Mutations in a nanobody modelled against a (2Fe-2S)-binding protein

The target was a (2Fe-2S)-binding protein from the Terrabacteria group: MATIIAEGKTFEAADGTRLVNAIEDAGIDILHRCGGNARCTTCRVTFNSGEPTSFHPREKAKLESSDNVGNFRLSCHILCEGTMDVNVRQTMAGTGLDDPGSRPSDEIPADD

The starting nanobody, numbered sequentially along its chain: EVQLVESGGGLVQAGGSLRLSCVASGIIIGDDFMAWYRQPPGNERDWVATIVDDKMHYADSVKGRFTVSRDNAKNTLYLQMNSLEPEDTATYYCWDGDNDIWGQGTLVTVSS

Computed backbone of the complex, before any changes:
């Protein structure tokens, strides 16, 4: 089990759960407009603690192509582990959007 | 290099009109979640208008006077500003919310 702290909530998620899905299941209205495919950055988070040192290749490529390496991480390509304390950077409430995007799949999509 | 470049700002008399343009390069803005913000001198950046898919949203202070639109053939976002008031004086910024990319801004000065 991983412990996640986000937006003043503390909740548990199974190890290997996609961080974006754990946050959404806890009732936080995080955006994921591309559906968890690292084609957008709306699932962006910053870490207070527990940030992984590695990057999924699709996450890294998206952060590089948008000049965002070091600015935030993509929660759709981060798996829950240990204790992760994060700030959610984009939500429906904060943007006024009424649709967060398609629910990301339970597993990070396989490389093609 | 990924860039958003605003243009069309300038000095205009109260009651006048301006059209701002935001041209994207290095990415295709398509149906991206896009917004205009403005920063009055000495103040924080304020939200002005959002376009996402086929929906447009406006701050109360600009409703009925400003129109956001885009032309995907030109990879360009627009802000049509009518009935300008001195309180509209600000640097106007274009933002791609799907990629978290900001333009450098264009200054609008409305004189009485």
């Amino acid at each position: 089990m991983a412990t996640i702290i986000a937006e003043g909530k503390t909740f548990e998620a199974a190890d290997g759960t996609r961080l974006v899905n754990a946050i959404e299941d806890a009732g936080i209205d995080i955006l994921h407009r591309c559906g968890g495919n690292a084609r957008c950055t709306t699932c962006r988070v910053t870490f207070n603690s527990g940030e992984p040192t590695s990057f999924h290749p699709r996450e890294k490529a998206k952060l590089e192509s948008s000049d965002n390496v070091g600015n935030f991480r993509l929660s759709c390509h981060i798996l829950c582990e240990g204790t992760m304390d994060v700030n959610v950077r984009q939500t429906m409430a904060g943007t006024g959007l009424d649709d967060p995007g398609s629910r990301p799949s339970d597993e990070i999509p396989a490389d093609d | 290099e990924v860039q958003l470049v605003e243009s069309g700002g300038g000095l205009v008399q109260a009651g006048g009109s301006l059209r701002l343009s935001c041209v994207a390069s290095g990415i295709i803005i398509g149906d991206d979640f896009m917004a205009w913000y403005r920063q009055p001198p000495g103040n924080e950046r304020d939200w002005v208008a959002t376009i996402v898919d086929d929906k447009m949203h406006y701050a109360d202070s600009v409703k009925g006077r400003f129109t956001v639109s885009r032309d995907n053939a030109k990879n360009t976002l627009y802000l049509q500003m009518n009935s300008l008031e001195p309180e509209d004086t600000a640097t106007y910024y274009c933002w791609d919310g799907d990629n978290d990319i900001w333009g450098q801004g264009t200054l609008v000065t409305v004189s009485s």

Every structure was modelled, and every statement about binding is a prediction from a computed interface score, not a measurement.

1. The binder's CDR2 mutations V52->Y and K55->Y were predicted to diminish binding greatly relative to the starting design, the initial reference. V52 had rested against target L97, and K55 had formed a salt bridge with target D98. The mutant could not be placed reliably, perhaps because of the added bulk or the lost charge.

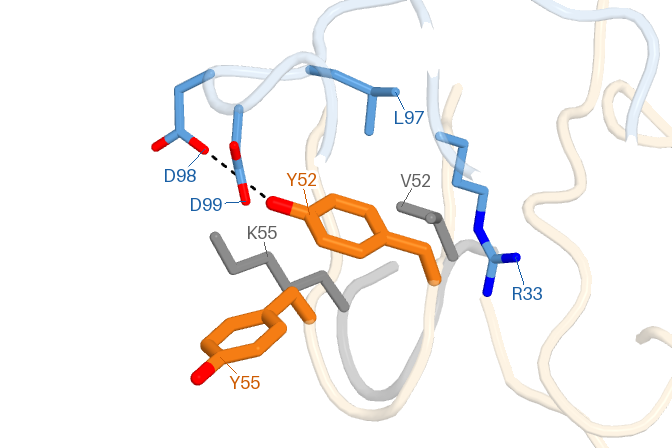
V52->Y and K55->Y near target R33, L97 and D98, with old side chains gray, new ones orange and target residues blue. The close-ups each come from a single predicted structure, whose polar contacts are dashed; some don't hold up in repeat predictions, and the text doesn't count them.

2. With F33->Q in CDR1 and D53->I in CDR2, the binder was predicted to bind far worse. F33 had lain against target R33, T95 and L97, while D53 only grazed R33. No dependable complex emerged, but a polar amide plausibly suited this partly hydrophobic patch poorly.

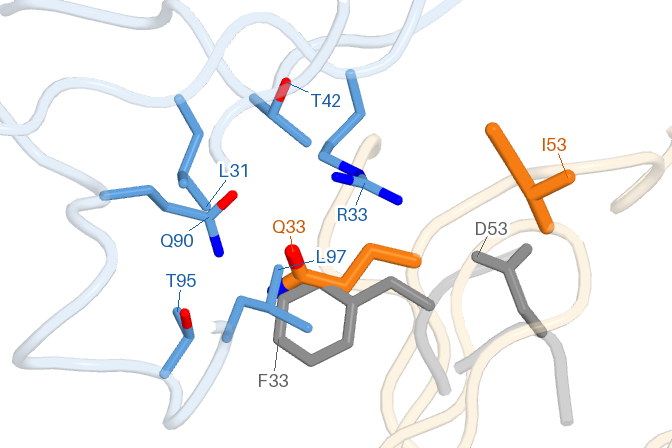
F33->Q and D53->I beside target R33, T95 and L97.

3. D53->W, combined with D98->Y and N99->Q in CDR3, was predicted to be highly damaging. Binder D98 had paired with target R33, touched C40 and hydrogen-bonded to T41, while N99 had bonded to target K62 and N68. Tyrosine could not supply the salt bridge, although the uncertain model left no single mutation to blame.

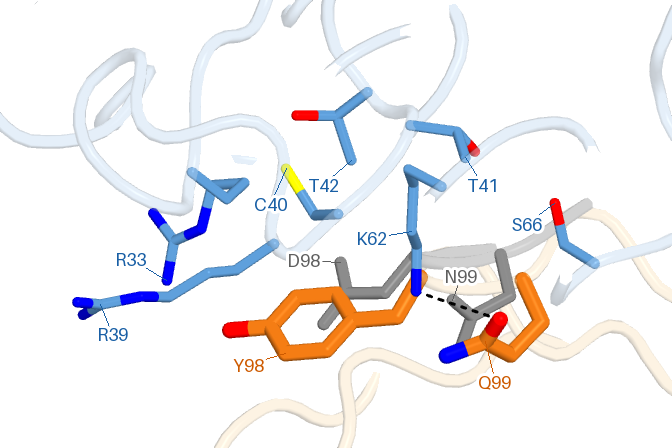
D98->Y and N99->Q near target R33, C40, T41 and K62.

4. F33->L with H57->Y in CDR2 was predicted to boost binding, and this mutant became the reference. Leucine kept contact with target R33 and L97, though not T95. Whereas H57 had lacked a stable partner, Y57 lay along target G96, L97 and D98 and hydrogen-bonded to the aspartate. Framework Y37 and W47 gained hydrogen bonds to the backbone of target G94 and T95, respectively, while binder D31 lost its bond to R33. The broader grip on this stretch probably explained the gain.

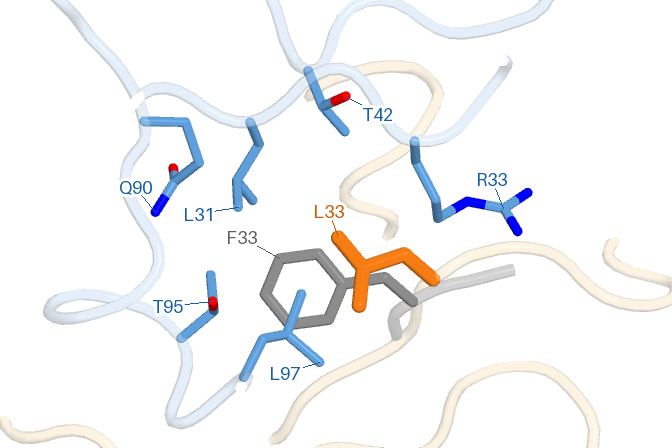
F33->L among target R33, T95 and L97.

5. The mutant carrying L33->R and the CDR3 mutation W95->H was expected to be a much weaker binder. W95 had covered target Q90 and T95, and histidine offered less surface. The new arginine may also have been repelled by target R33, but no trustworthy structure was obtained.

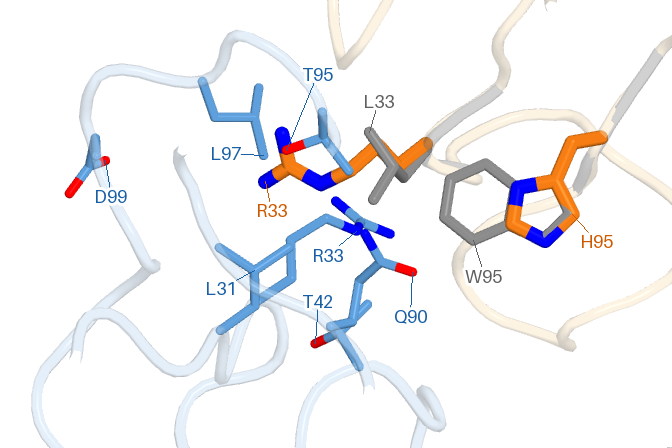
L33->R and W95->H, overlaid on the earlier design's pose, near target R33, Q90 and T95.

6. T50->N in CDR2 with G97->A in CDR3 was far inferior by the score. N50 still bonded to the backbone of target T95 and added contact with L97, while the backbone of A97 still bonded to target R44. Binder D100 gained a salt bridge with R44, but binder D98 lost its bridge with R33, and Y57 left target G96. These modest shifts did not fully explain so large a decline.

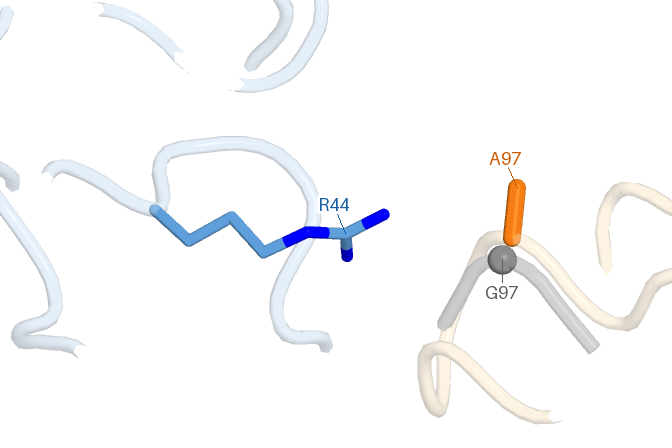
G97->A next to target R44.

7. Together, the CDR1 mutations D32->I and L33->S and the CDR3 mutation G97->D were predicted to diminish binding sharply, and the binder's placement became uncertain. D32 had only skirted target R33. Serine probably covered less of target L97 than leucine had, and aspartate added a side chain where glycine's backbone had met target R44.

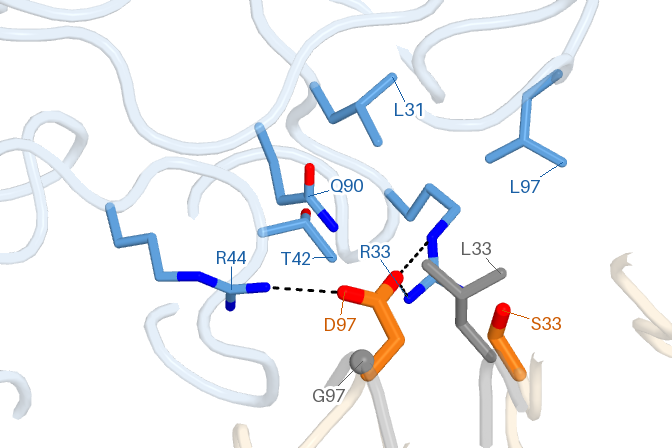
L33->S and G97->D near target R33, R44 and L97.

8. A binder with D32->E, T50->L and N99->E was predicted to bind much worse. Leucine lacked the hydroxyl with which T50 had bonded to the backbone of target T95. Glutamate was longer than N99, which had fitted against target K62, S66 and N68. Without a credible complex, neither explanation could be checked.

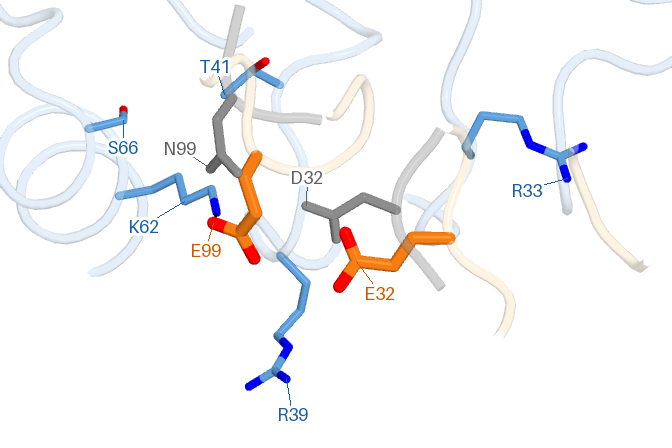
N99->E and D32->E with target R33, K62 and S66.

9. L33->E with G97->Q was predicted to be severely damaging, and gave no reliable model. Although glutamate could in principle pair with target R33, it also put a charge where leucine had touched target L97. Glutamine may have crowded the backbone contact with target R44.

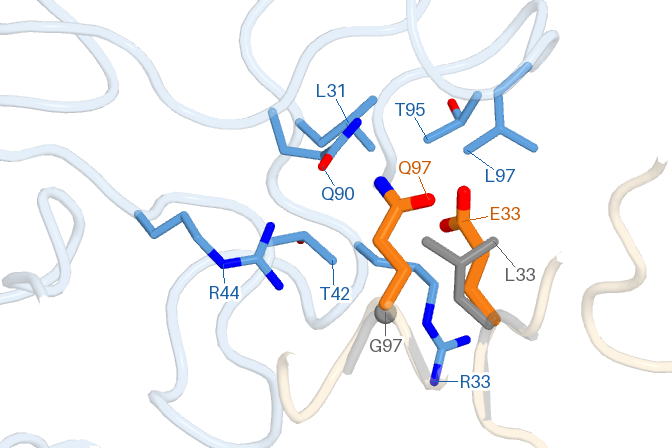
L33->E and G97->Q, overlaid on the earlier design's pose, near target R33, R44 and L97.

10. The L33->W and G97->T mutant was expected to be a far weaker binder. Tryptophan remained hydrophobic but may have been too large beside target R33 and L97, and branched threonine may have restricted the backbone facing R44. The model was too uncertain to separate these effects.

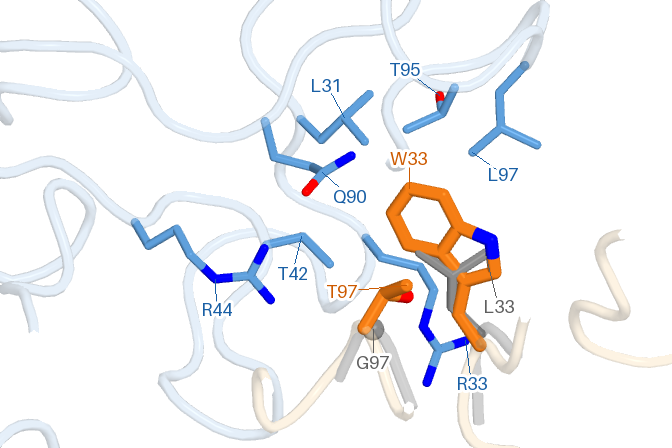
L33->W and G97->T near target R33, R44 and L97.

11. D32->E with T50->Q was greatly inferior by the score and yielded no convincing complex. Because D32 had contributed little contact, the likelier cause was glutamine, polar but perhaps too long to reproduce threonine's bond to target T95. This was only an inference, since D32->E was never tested alone.

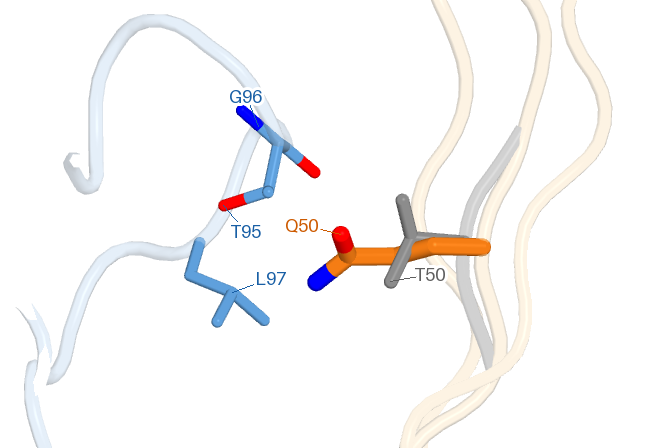
T50->Q, overlaid on the earlier design's pose, beside target T95, G96 and L97.

12. D53->M with D98->K was predicted to bind worse. In the reference, both aspartates formed salt bridges with target R33. M53 made no lasting contact, and binder V52 also lost touch with R33. K98 retained the contact with target C40 and the backbone-mediated bonds to T41, so the lost charge pairing was the probable cost.

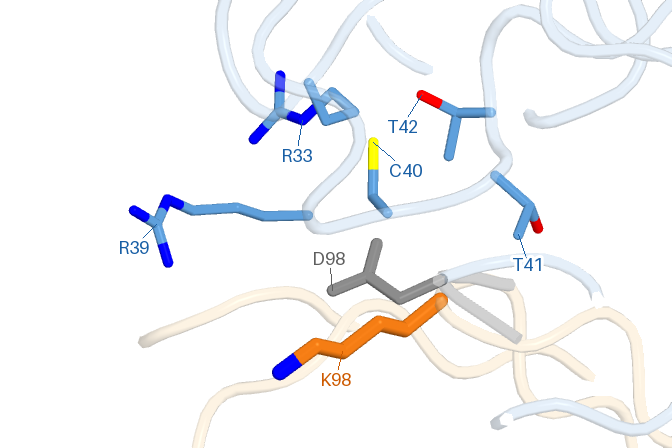
D98->K near target R33, C40 and T41.

13. G97->K with N99->D was predicted to diminish binding markedly, leaving the complex ill-defined. Lysine introduced bulk and positive charge where glycine had bonded to target R44. Aspartate changed the charge, but hardly the shape, of the residue facing target K62.

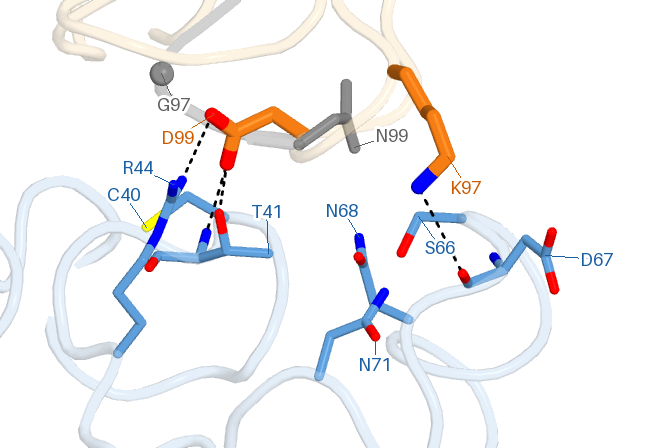
G97->K and N99->D near target R44, S66 and N68.

14. D53->E with N99->D was predicted to be advantageous and became the reference. E53 preserved the salt bridge with target R33. Binder D99 replaced a hydrogen bond to target K62 with a salt bridge, plausibly outweighing the contacts with S66 and N68 that were absent from this model. The result pointed to G97->K as the liability in mutant 13.

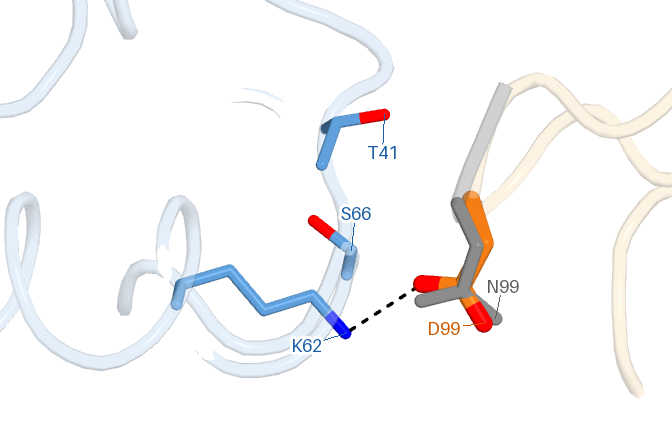
N99->D with target T41, K62 and S66.

15. The combination of D31->E and D32->V in CDR1 with V52->L was superior by the score and was carried forward. Where D31 had only brushed target R33, E31 bonded to it through the backbone, while V32 stayed peripheral. The longer L52 reached target L97 as well as R33. Either new contact could have contributed. In this reference, binder D99 again touched target S66 and N68.

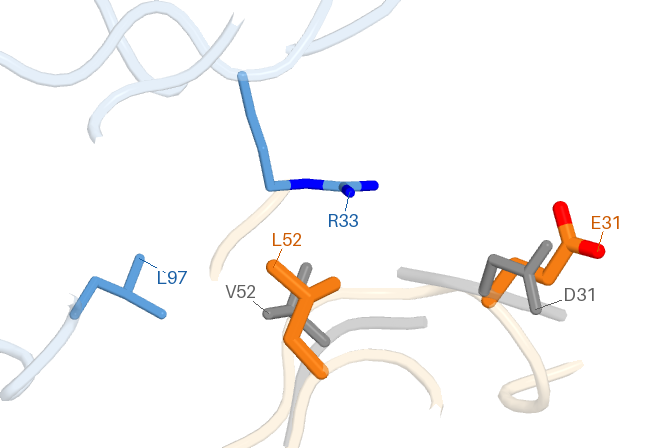
V52->L and D31->E beside target R33 and L97.

16. E31->F, T50->V and D99->T together were predicted to bind far worse, with no secure placement. Valine matched threonine's shape but could not hydrogen-bond through its side chain to target T95, and T99 lacked the charge that had paired with target K62. The effect of F31 on the backbone bond to target R33 was unclear.

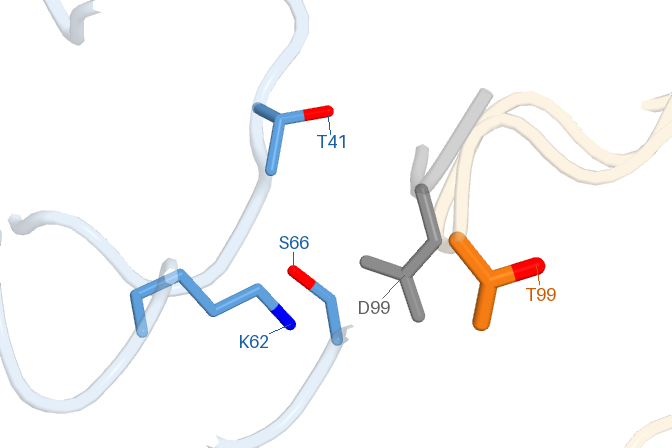
D99->T, overlaid on the earlier design's pose, near target T41, K62 and S66.

17. L52->I with D98->P was expected to give a much weaker binder. Isoleucine altered the branching against target R33 and L97. Proline removed both the charge that had paired with R33 and a backbone NH beside target T41, making it the likelier cause, though the complex could not be modelled with confidence.

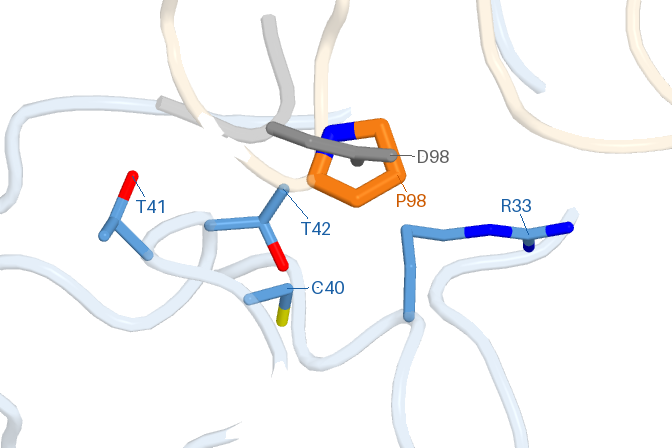
D98->P near target R33, C40 and T41.

18. L33->A with G97->P was predicted to be very damaging and produced no dependable structure. Alanine removed most of the side chain that had met target R33 and L97, while proline probably constrained the backbone that had bonded to target R44.

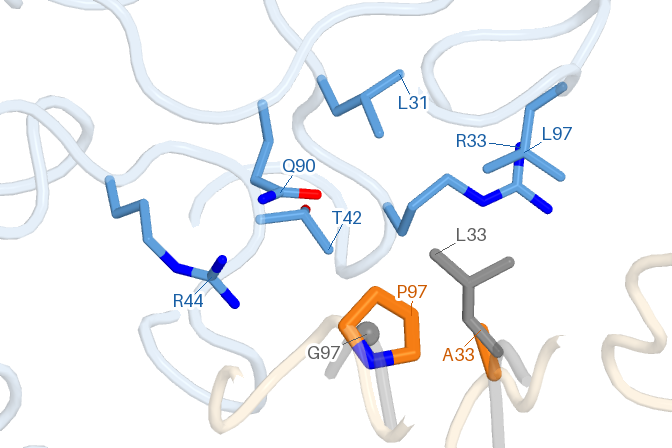
L33->A and G97->P near target R33, R44 and L97.

The best design was mutant 15, which carried D31->E, D32->V, F33->L, V52->L, D53->E, H57->Y and N99->D. It had a confidently modelled interface and was predicted to bind far better than the starting nanobody: EVQLVESGGGLVQAGGSLRLSCVASGIIIGEVLMAWYRQPPGNERDWVATILEDKMYYADSVKGRFTVSRDNAKNTLYLQMNSLEPEDTATYYCWDGDDDIWGQGTLVTVSS

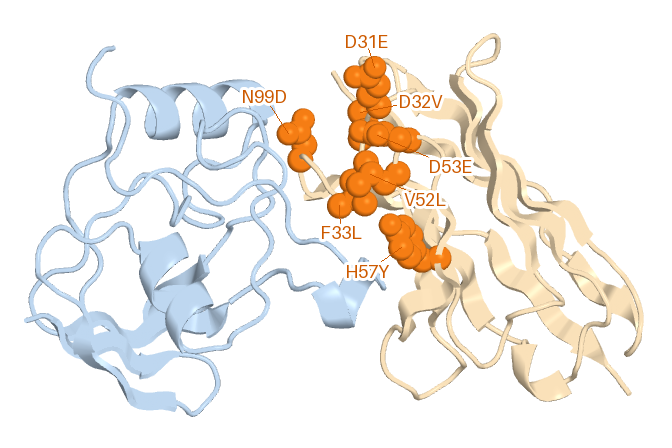
The final complex, with the target pale blue, the binder pale orange and side chains that differ from the start as orange spheres.

The predictions favored a binder that gripped the target's G94 to D98 stretch while offering acidic partners to its basic residues. Binder L33 and L52 supplied medium-sized hydrophobic side chains against target R33 and L97, and Y57 supplied a ring and a hydrogen bond beside target G96 to D98. Binder Y37, W47 and the small hydroxyl side chain of T50 bonded to the backbone of target G94 or T95, while W95 covered target Q90 and T95.

In CDR3, the predictions favored aspartate at 98 for target R33, aspartate at 99 for target K62, and retention of D100 against target R44 and F72. Backbone bonds ran from binder E31, G97 and D98 to target R33, R44 and T41, respectively. They disfavored replacing binder G97 or T50, removing the charge at 98, and placing polar, very small or tryptophan side chains at 33. Because every mutant combined mutations, these preferences remain inferences about individual positions.